Q: The target is a bacterial transporter: MDNSVYKFIEVAGFSEKSWEEAAKVAVTTVDKSIRDMRVAEVLTMDMRLEDNRIIGYRVKLKVSFKIE

The starting nanobody, numbered sequentially along its chain, is: QVQLVESGGGLVQAGGSLRLSCAASGRPVVLLMSGWFRQAPGKEREIVGAIISVLDKTYYADSVRGRVTISRDYAQNTVYLQMNSLKPEDTAVYYCAASSVFNKRELDDPSLYSYWGQGTQVTVSS

Here is the predicted structure of the unmutated complex.
Amino acid sequence: MDNSVYKFIEVAGFSEKSWEEAAKVAVTTVDKSIRDMRVAEVLTMDMRLEDNRIIGYRVKLKVSFKIE
Amino acid sequence: QVQLVESGGGLVQAGGSLRLSCAASGRPVVLLMSGWFRQAPGKEREIVGAIISVLDKTYYADSVRGRVTISRDYAQNTVYLQMNSLKPEDTAVYYCAASSVFNKRELDDPSLYSYWGQGTQVTVSS
């Protein structure tokens, strides 16, 4: 049985369009910047309001990858 | 609660095509991954294919590769399974599944999917 080490980071994505787009921005940016990203998990979702209107969506994610 | 509802199942002749739909509704949730599973009588539930929607990355089981396509419509919050060149062996109940977590190495593991539909029957006659 092999021993393994994983590194976790938290990132947040933002979009004026939707939470899904915010998550996509975050995940794709990490995937391009970090080799061997394996797991992503949505942690929180919130929105920015101005004058009772939604002007943006934010998603925080935990992303993990194996250290070899 | 998040609900997934499948539609588009039915009876089709061998060689035919069907498109299954999976609509998500209920409380807001970001779904990072969606999958289609199927279960024939007396068999275990098996993956048909999956999509990591935020990466537009797809996976297909060998038994269906080249005959199915998974796609997503973000505007309608709907995932599709297009099935072509259907065979009697494709007869099964098809289940839509989704999750706010993905693991690139375990897309075929049902335990990684948090939300499941009730299933839609697909019957392929010879």

A: All structures and binding effects discussed here are predictions, and none has been measured.

Q: Does L32Y+S100R make this binder stickier to the target?

A: No, it is predicted to be far less sticky. Originally, CDR1's Leu32 rests against target Ala40, Val42 and Leu61, while CDR3's Ser100 forms a backbone hydrogen bond with target Val42. The mutant cannot be placed reliably, perhaps because the larger side chains crowd this nonpolar patch.

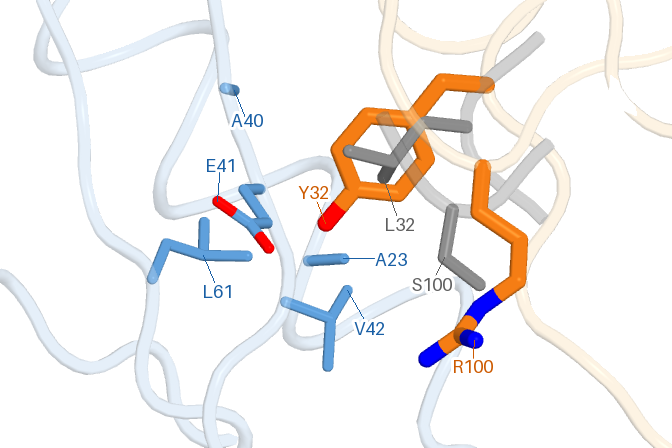
L32Y+S100R near target Ala40, Val42 and Leu61, with old side chains gray, new ones orange and target residues blue. These views use one predicted model apiece and draw its polar contacts as dashes; the text follows the consensus of the predictions, so the two can differ.

Q: Does S100T+N103D make the association less stable?

A: No, it is predicted to become more stable, and this becomes the working design. In CDR3, Thr100 keeps serine's contacts. Asp103 still touches target Val39 and adds a salt bridge to target Arg38, which now also pairs with binder Glu106. Negative charge beside that arginine plausibly helps, though neither mutation is tested alone.

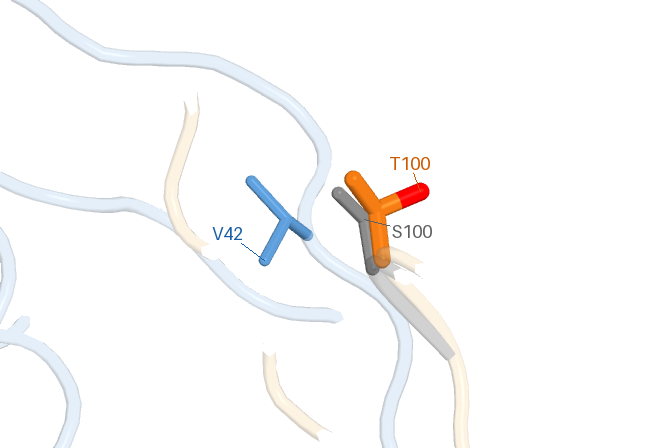
S100T beside target Val42.

Q: Would V29I+V30N make the binder better?

A: Probably not; it looks far worse in the prediction. CDR1's Val30 lies against target Trp19, Val42 and Met45, and its neighbor Val29 grazes that methionine. Neither replacement holds a contact, and binder Leu31 meets the target helix instead. Polar asparagine probably suits this greasy surface poorly.

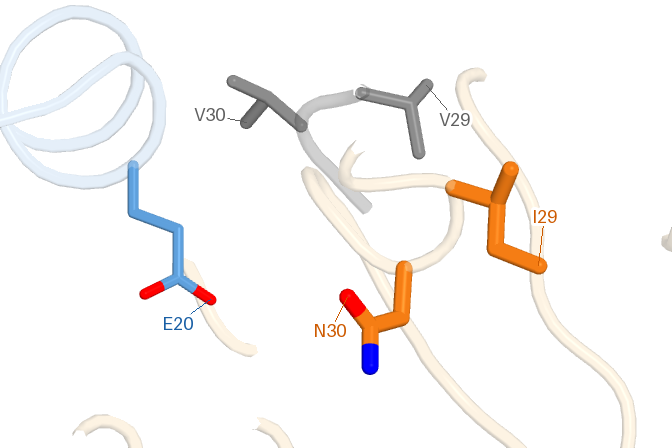
V29I+V30N near target Glu20, with the old binder overlaid on the new pose.

Q: Does P28V+D103W do anything to binding at all?

A: Yes, it weakens predicted binding. In CDR1, Val28 touches target Trp19 as proline does. Binder Trp103 still reaches target Val39 but loses the salt bridge to Arg38, which seems the likelier cost.

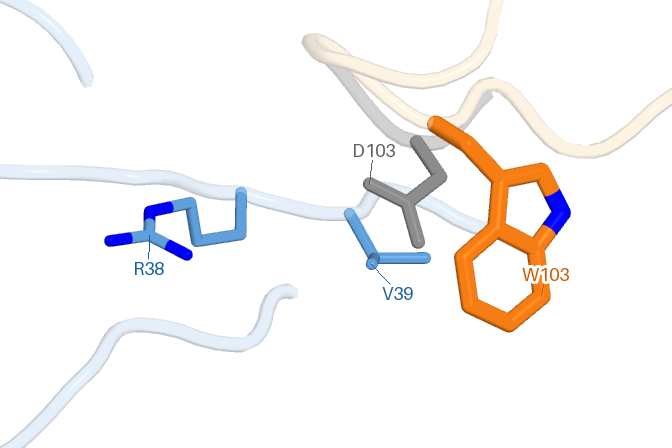
D103W beside target Arg38 and Val39.

Q: If the S99T+F102I+P110E mutant were made, would it lose grip on the target?

A: Yes, its grip is expected to loosen. CDR3 positions 99 and 110 make no lasting contact before or after. Binder Ile102 keeps phenylalanine's contacts with target Val27 and Ala40 but misses Met37, suggesting that the ring fills this site better.

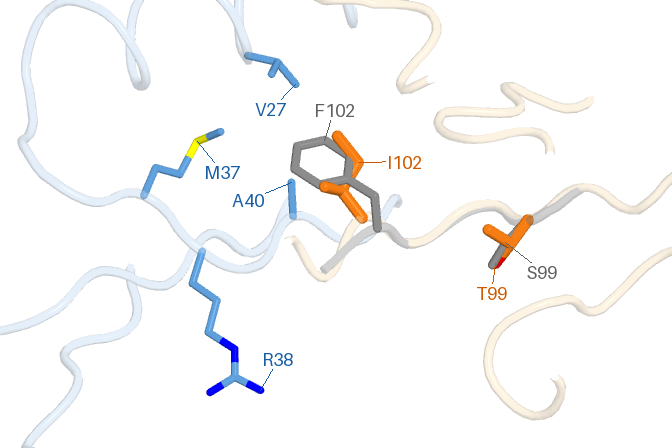
S99T+F102I with target Val27, Met37 and Ala40.

Q: Does L55I+K104Q make the binder stickier?

A: No, it is modelled as less sticky. CDR2's Leu55 leans on Val27, Thr28 and Asp31 of the target helix, whereas isoleucine only brushes target Val27 and Met37. In CDR3, neutral Gln104 keeps the hydrogen bonds to the target backbone but loses lysine's salt bridge to target Asp31. Either loss could matter.

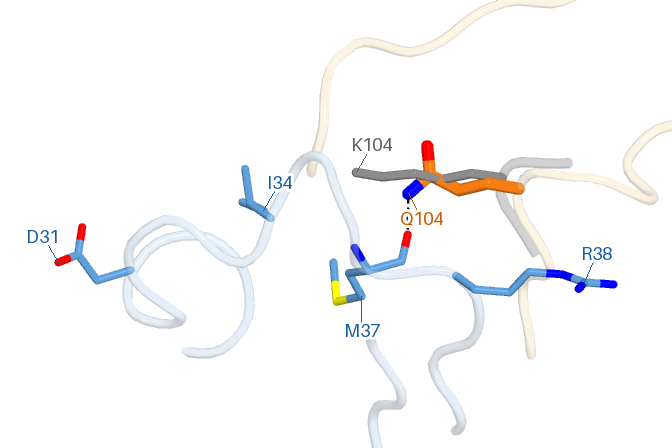
K104Q with target Asp31, Met37 and Arg38.

Q: Does L55M+D103M destabilize the association?

A: Yes, predicted stability falls sharply, and no dependable pose emerges. Methionine cannot replace binder Asp103's charge pairing with target Arg38, and at position 55 it may fit the target helix less snugly than leucine.

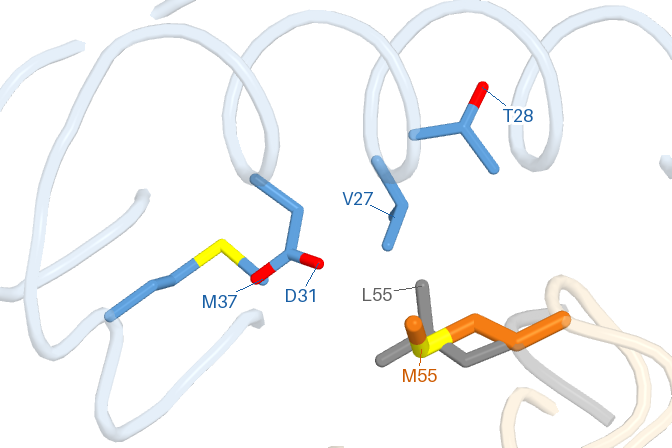
L55M with target Val27, Thr28 and Asp31.

Q: Would L32M+V54E improve the binder?

A: Probably not; it looks far worse, with no convincing modelled complex. CDR2's Val54 nestles against target Ala23, Lys24 and Val27, where glutamate might partly bury a charge. Replacing binder Leu32 may also disturb packing on the target strands.

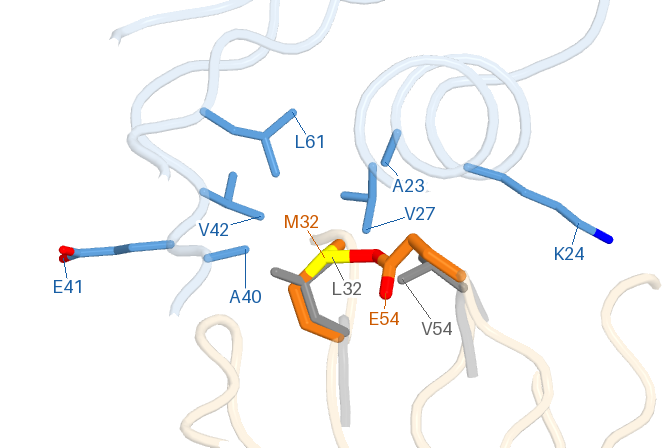
L32M+V54E overlaid on the earlier design's pose, near target Ala23, Val27 and Val42.

Q: Does T100L+F102V+E106Q affect binding at all?

A: Yes, it greatly weakens computed binding. CDR3 keeps its backbone hydrogen bonds to target Ala40 and Val42, but its side chains contribute less. Leu100 loses threonine's packing on target Val42, the smaller Val102 misses target Val27 and Met37, and Gln106 merely skims target Arg38. Backbone pairing alone appears insufficient.

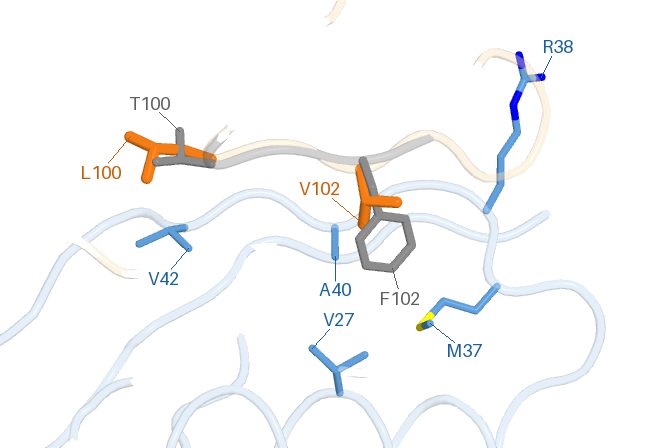
T100L+F102V with target Val27, Met37, Ala40 and Val42.

Q: Would the L32N+D103L mutant lose grip?

A: Yes, its predicted grip loosens drastically, leaving its placement uncertain. The chemistry looks mismatched at both sites: polar asparagine replaces the leucine facing target Val42 and Leu61, while nonpolar leucine replaces the aspartate facing target Arg38.

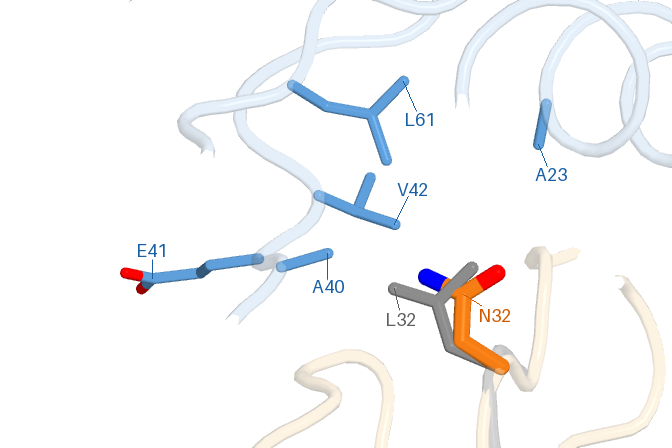
L32N overlaid on the earlier design's pose, near target Ala40, Val42 and Leu61.

Q: Does L32F+V54I+F102V make the binder stickier?

A: No, it is predicted to be much less sticky, with no trustworthy pose. All these side chains remain hydrophobic, so shape is the likely problem. Binder positions 32 and 54 grow against the target's strands and helix, while 102 shrinks.

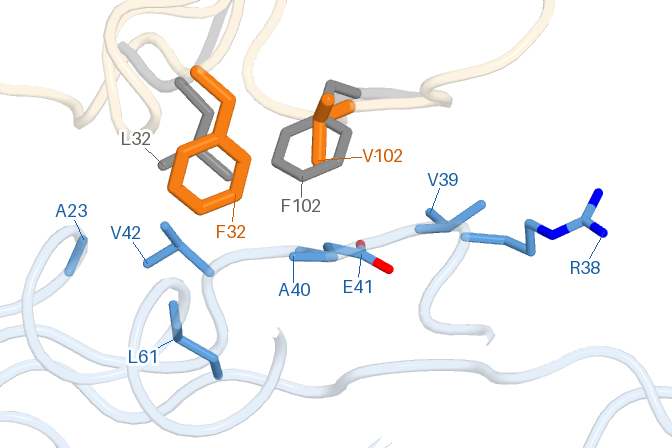
L32F+F102V with target Ala23, Ala40 and Val42.

Q: Does D56N+F102W+E106D make the association less stable?

A: Yes, far less stable in the prediction. CDR2's Asn56 loses aspartate's salt bridge to target Lys24. Binder Trp102 leaves target Val27 and lies along Met37 through Ala40, while target Arg38 loses its bridges to binder positions 103 and 106. The larger ring may displace those partners, and a new bridge from binder Lys104 to target Asp36 does not compensate.

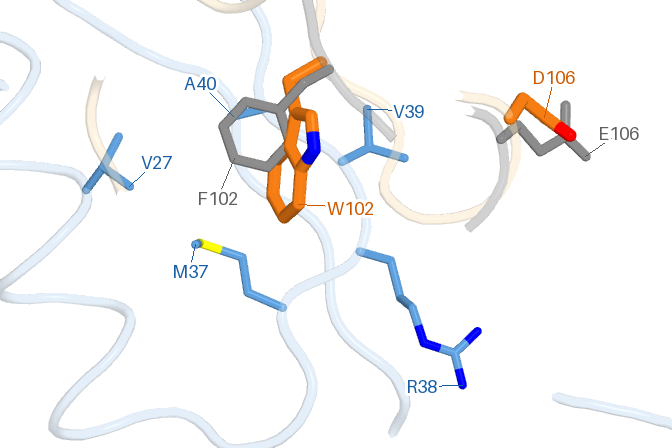
F102W+E106D with target Val27, Met37 and Arg38.

Q: Would V29M+D103N+K104L make the binder better?

A: Probably not; predicted binding is worse. CDR1's Met29 only grazes target Met45, as valine does. In CDR3, Leu104 loses the salt bridge to target Asp31, and neither Asn103 nor Glu106 bridges to target Arg38. This again suggests that matching charges matters here.

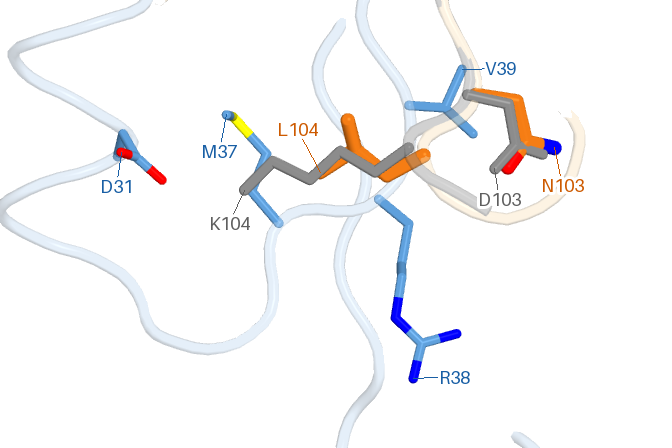
D103N+K104L with target Asp31 and Arg38.

Q: Does P28S+L32I+L55T do anything to binding?

A: Yes, it severely weakens predicted binding, and no reliable arrangement appears. Serine may cover target Trp19 less well than proline. Isoleucine and threonine branch closer to the backbone than leucine, which could spoil the fit against target Val42 and Val27, respectively.

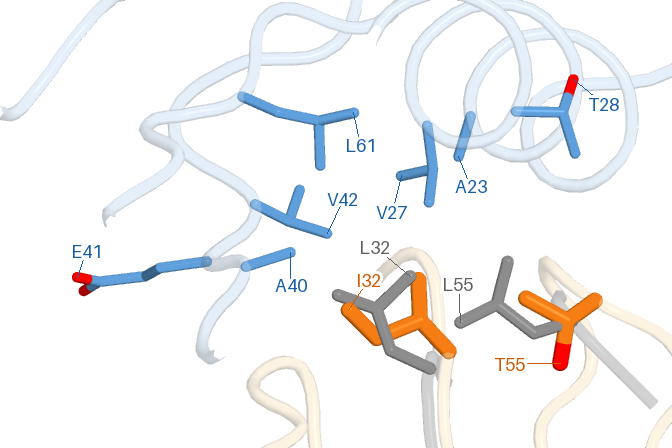
L32I+L55T with target Val27, Thr28 and Val42.

Q: If D56P+E106Y were made, would the binder lose grip?

A: No, its predicted grip stays about the same, and the working design is unchanged. Neither new residue holds a contact, so their predecessors' salt bridges to target Lys24 and Arg38 disappear. Those pairs seem dispensable, perhaps because water competes for them and binder Asp103 still pairs with the arginine.

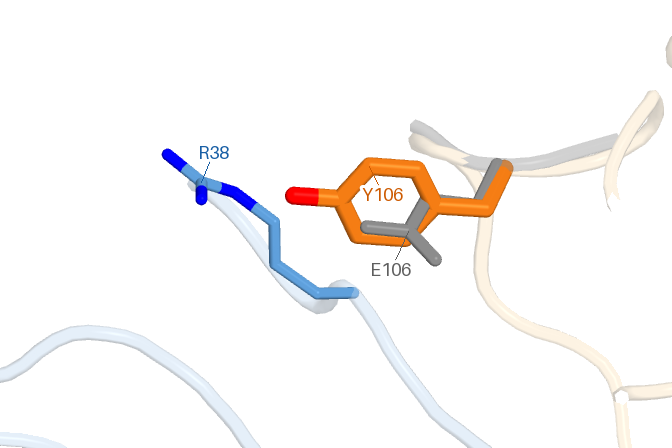
E106Y beside target Arg38.

Q: Does L31F+D56G+L107M make the binder stickier?

A: Yes, it is predicted to be stickier and becomes the working design. None of the new residues, in CDR1, CDR2 and CDR3 respectively, steadily touches the target. Binder Phe102 gains contact with target Val39, while the bridge to target Lys24 and packing on Ala23, Thr28 and Leu61 are lost. The previous mutant shows these same changes, so the contacts do not explain the gain.

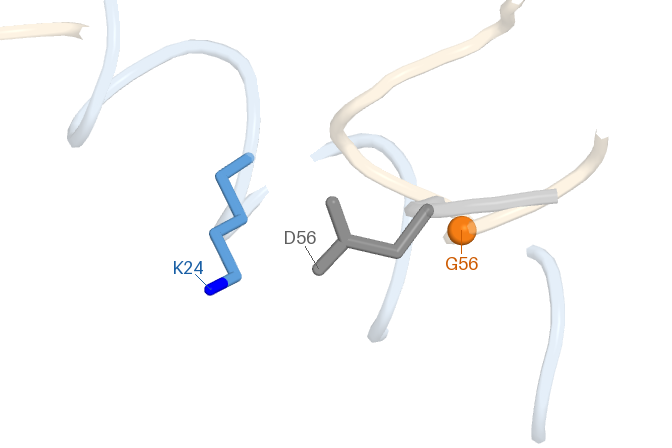
D56G beside target Lys24.

Q: Does L32N+F102Y make the association less stable?

A: Yes, computed stability drops steeply, with no credible pose. Both mutations bring polar groups to largely nonpolar sites: binder Leu32's against target Ala40 and Val42, and binder Phe102's against target Val27 and Met37. Burying those groups is probably costly.

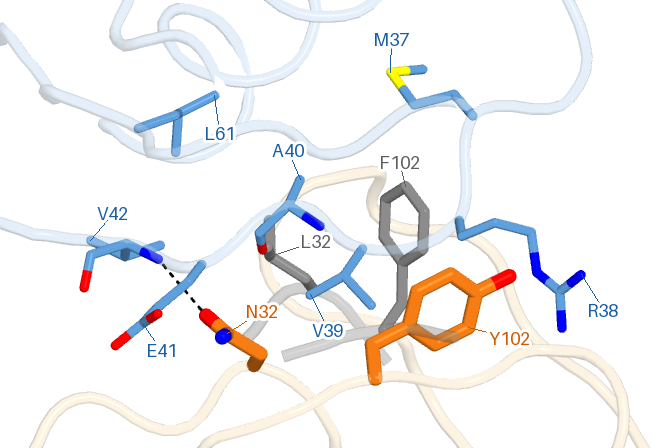
L32N+F102Y with target Met37, Ala40 and Val42.

Q: Which design comes out best overall?

A: The one carrying L31F+D56G+S100T+N103D+L107M. It is predicted to bind far better than the start, with moderate confidence in the modelled interface. Its sequence is: QVQLVESGGGLVQAGGSLRLSCAASGRPVVFLMSGWFRQAPGKEREIVGAIISVLGKTYYADSVRGRVTISRDYAQNTVYLQMNSLKPEDTAVYYCAASTVFDKREMDDPSLYSYWGQGTQVTVSS

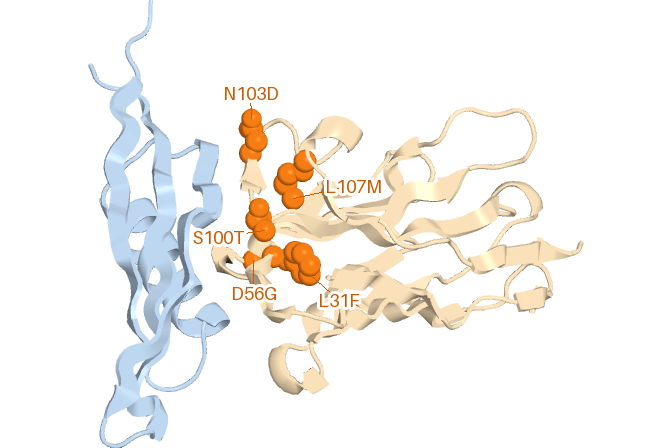
The final complex, with the target pale blue, the binder pale orange and side chains that differ from the start as orange spheres.

Q: What does this target want from a binder?

A: The predictions favor a CDR3 whose backbone at 100, 102 and 104 pairs with the target strand at Val42, Ala40 and Arg38. Its preferred side chains are a small one such as threonine at 100, phenylalanine at 102, aspartate at 103 facing target Arg38, and lysine at 104 facing target Asp31.

They also favor closely fitted hydrophobic residues nearby: binder Val30 and Leu32 around target Val42, and binder Val54 and Leu55 on the helix around target Val27. Salt bridges from binder positions 56 and 106 appear optional.

The changes to avoid are adding polar groups at the nonpolar sites, removing the charges at 103 and 104, and reshaping binder Leu32 or Phe102. Every mutant altering either of those two residues fares worse, although always alongside other mutations, so their individual roles remain inferences.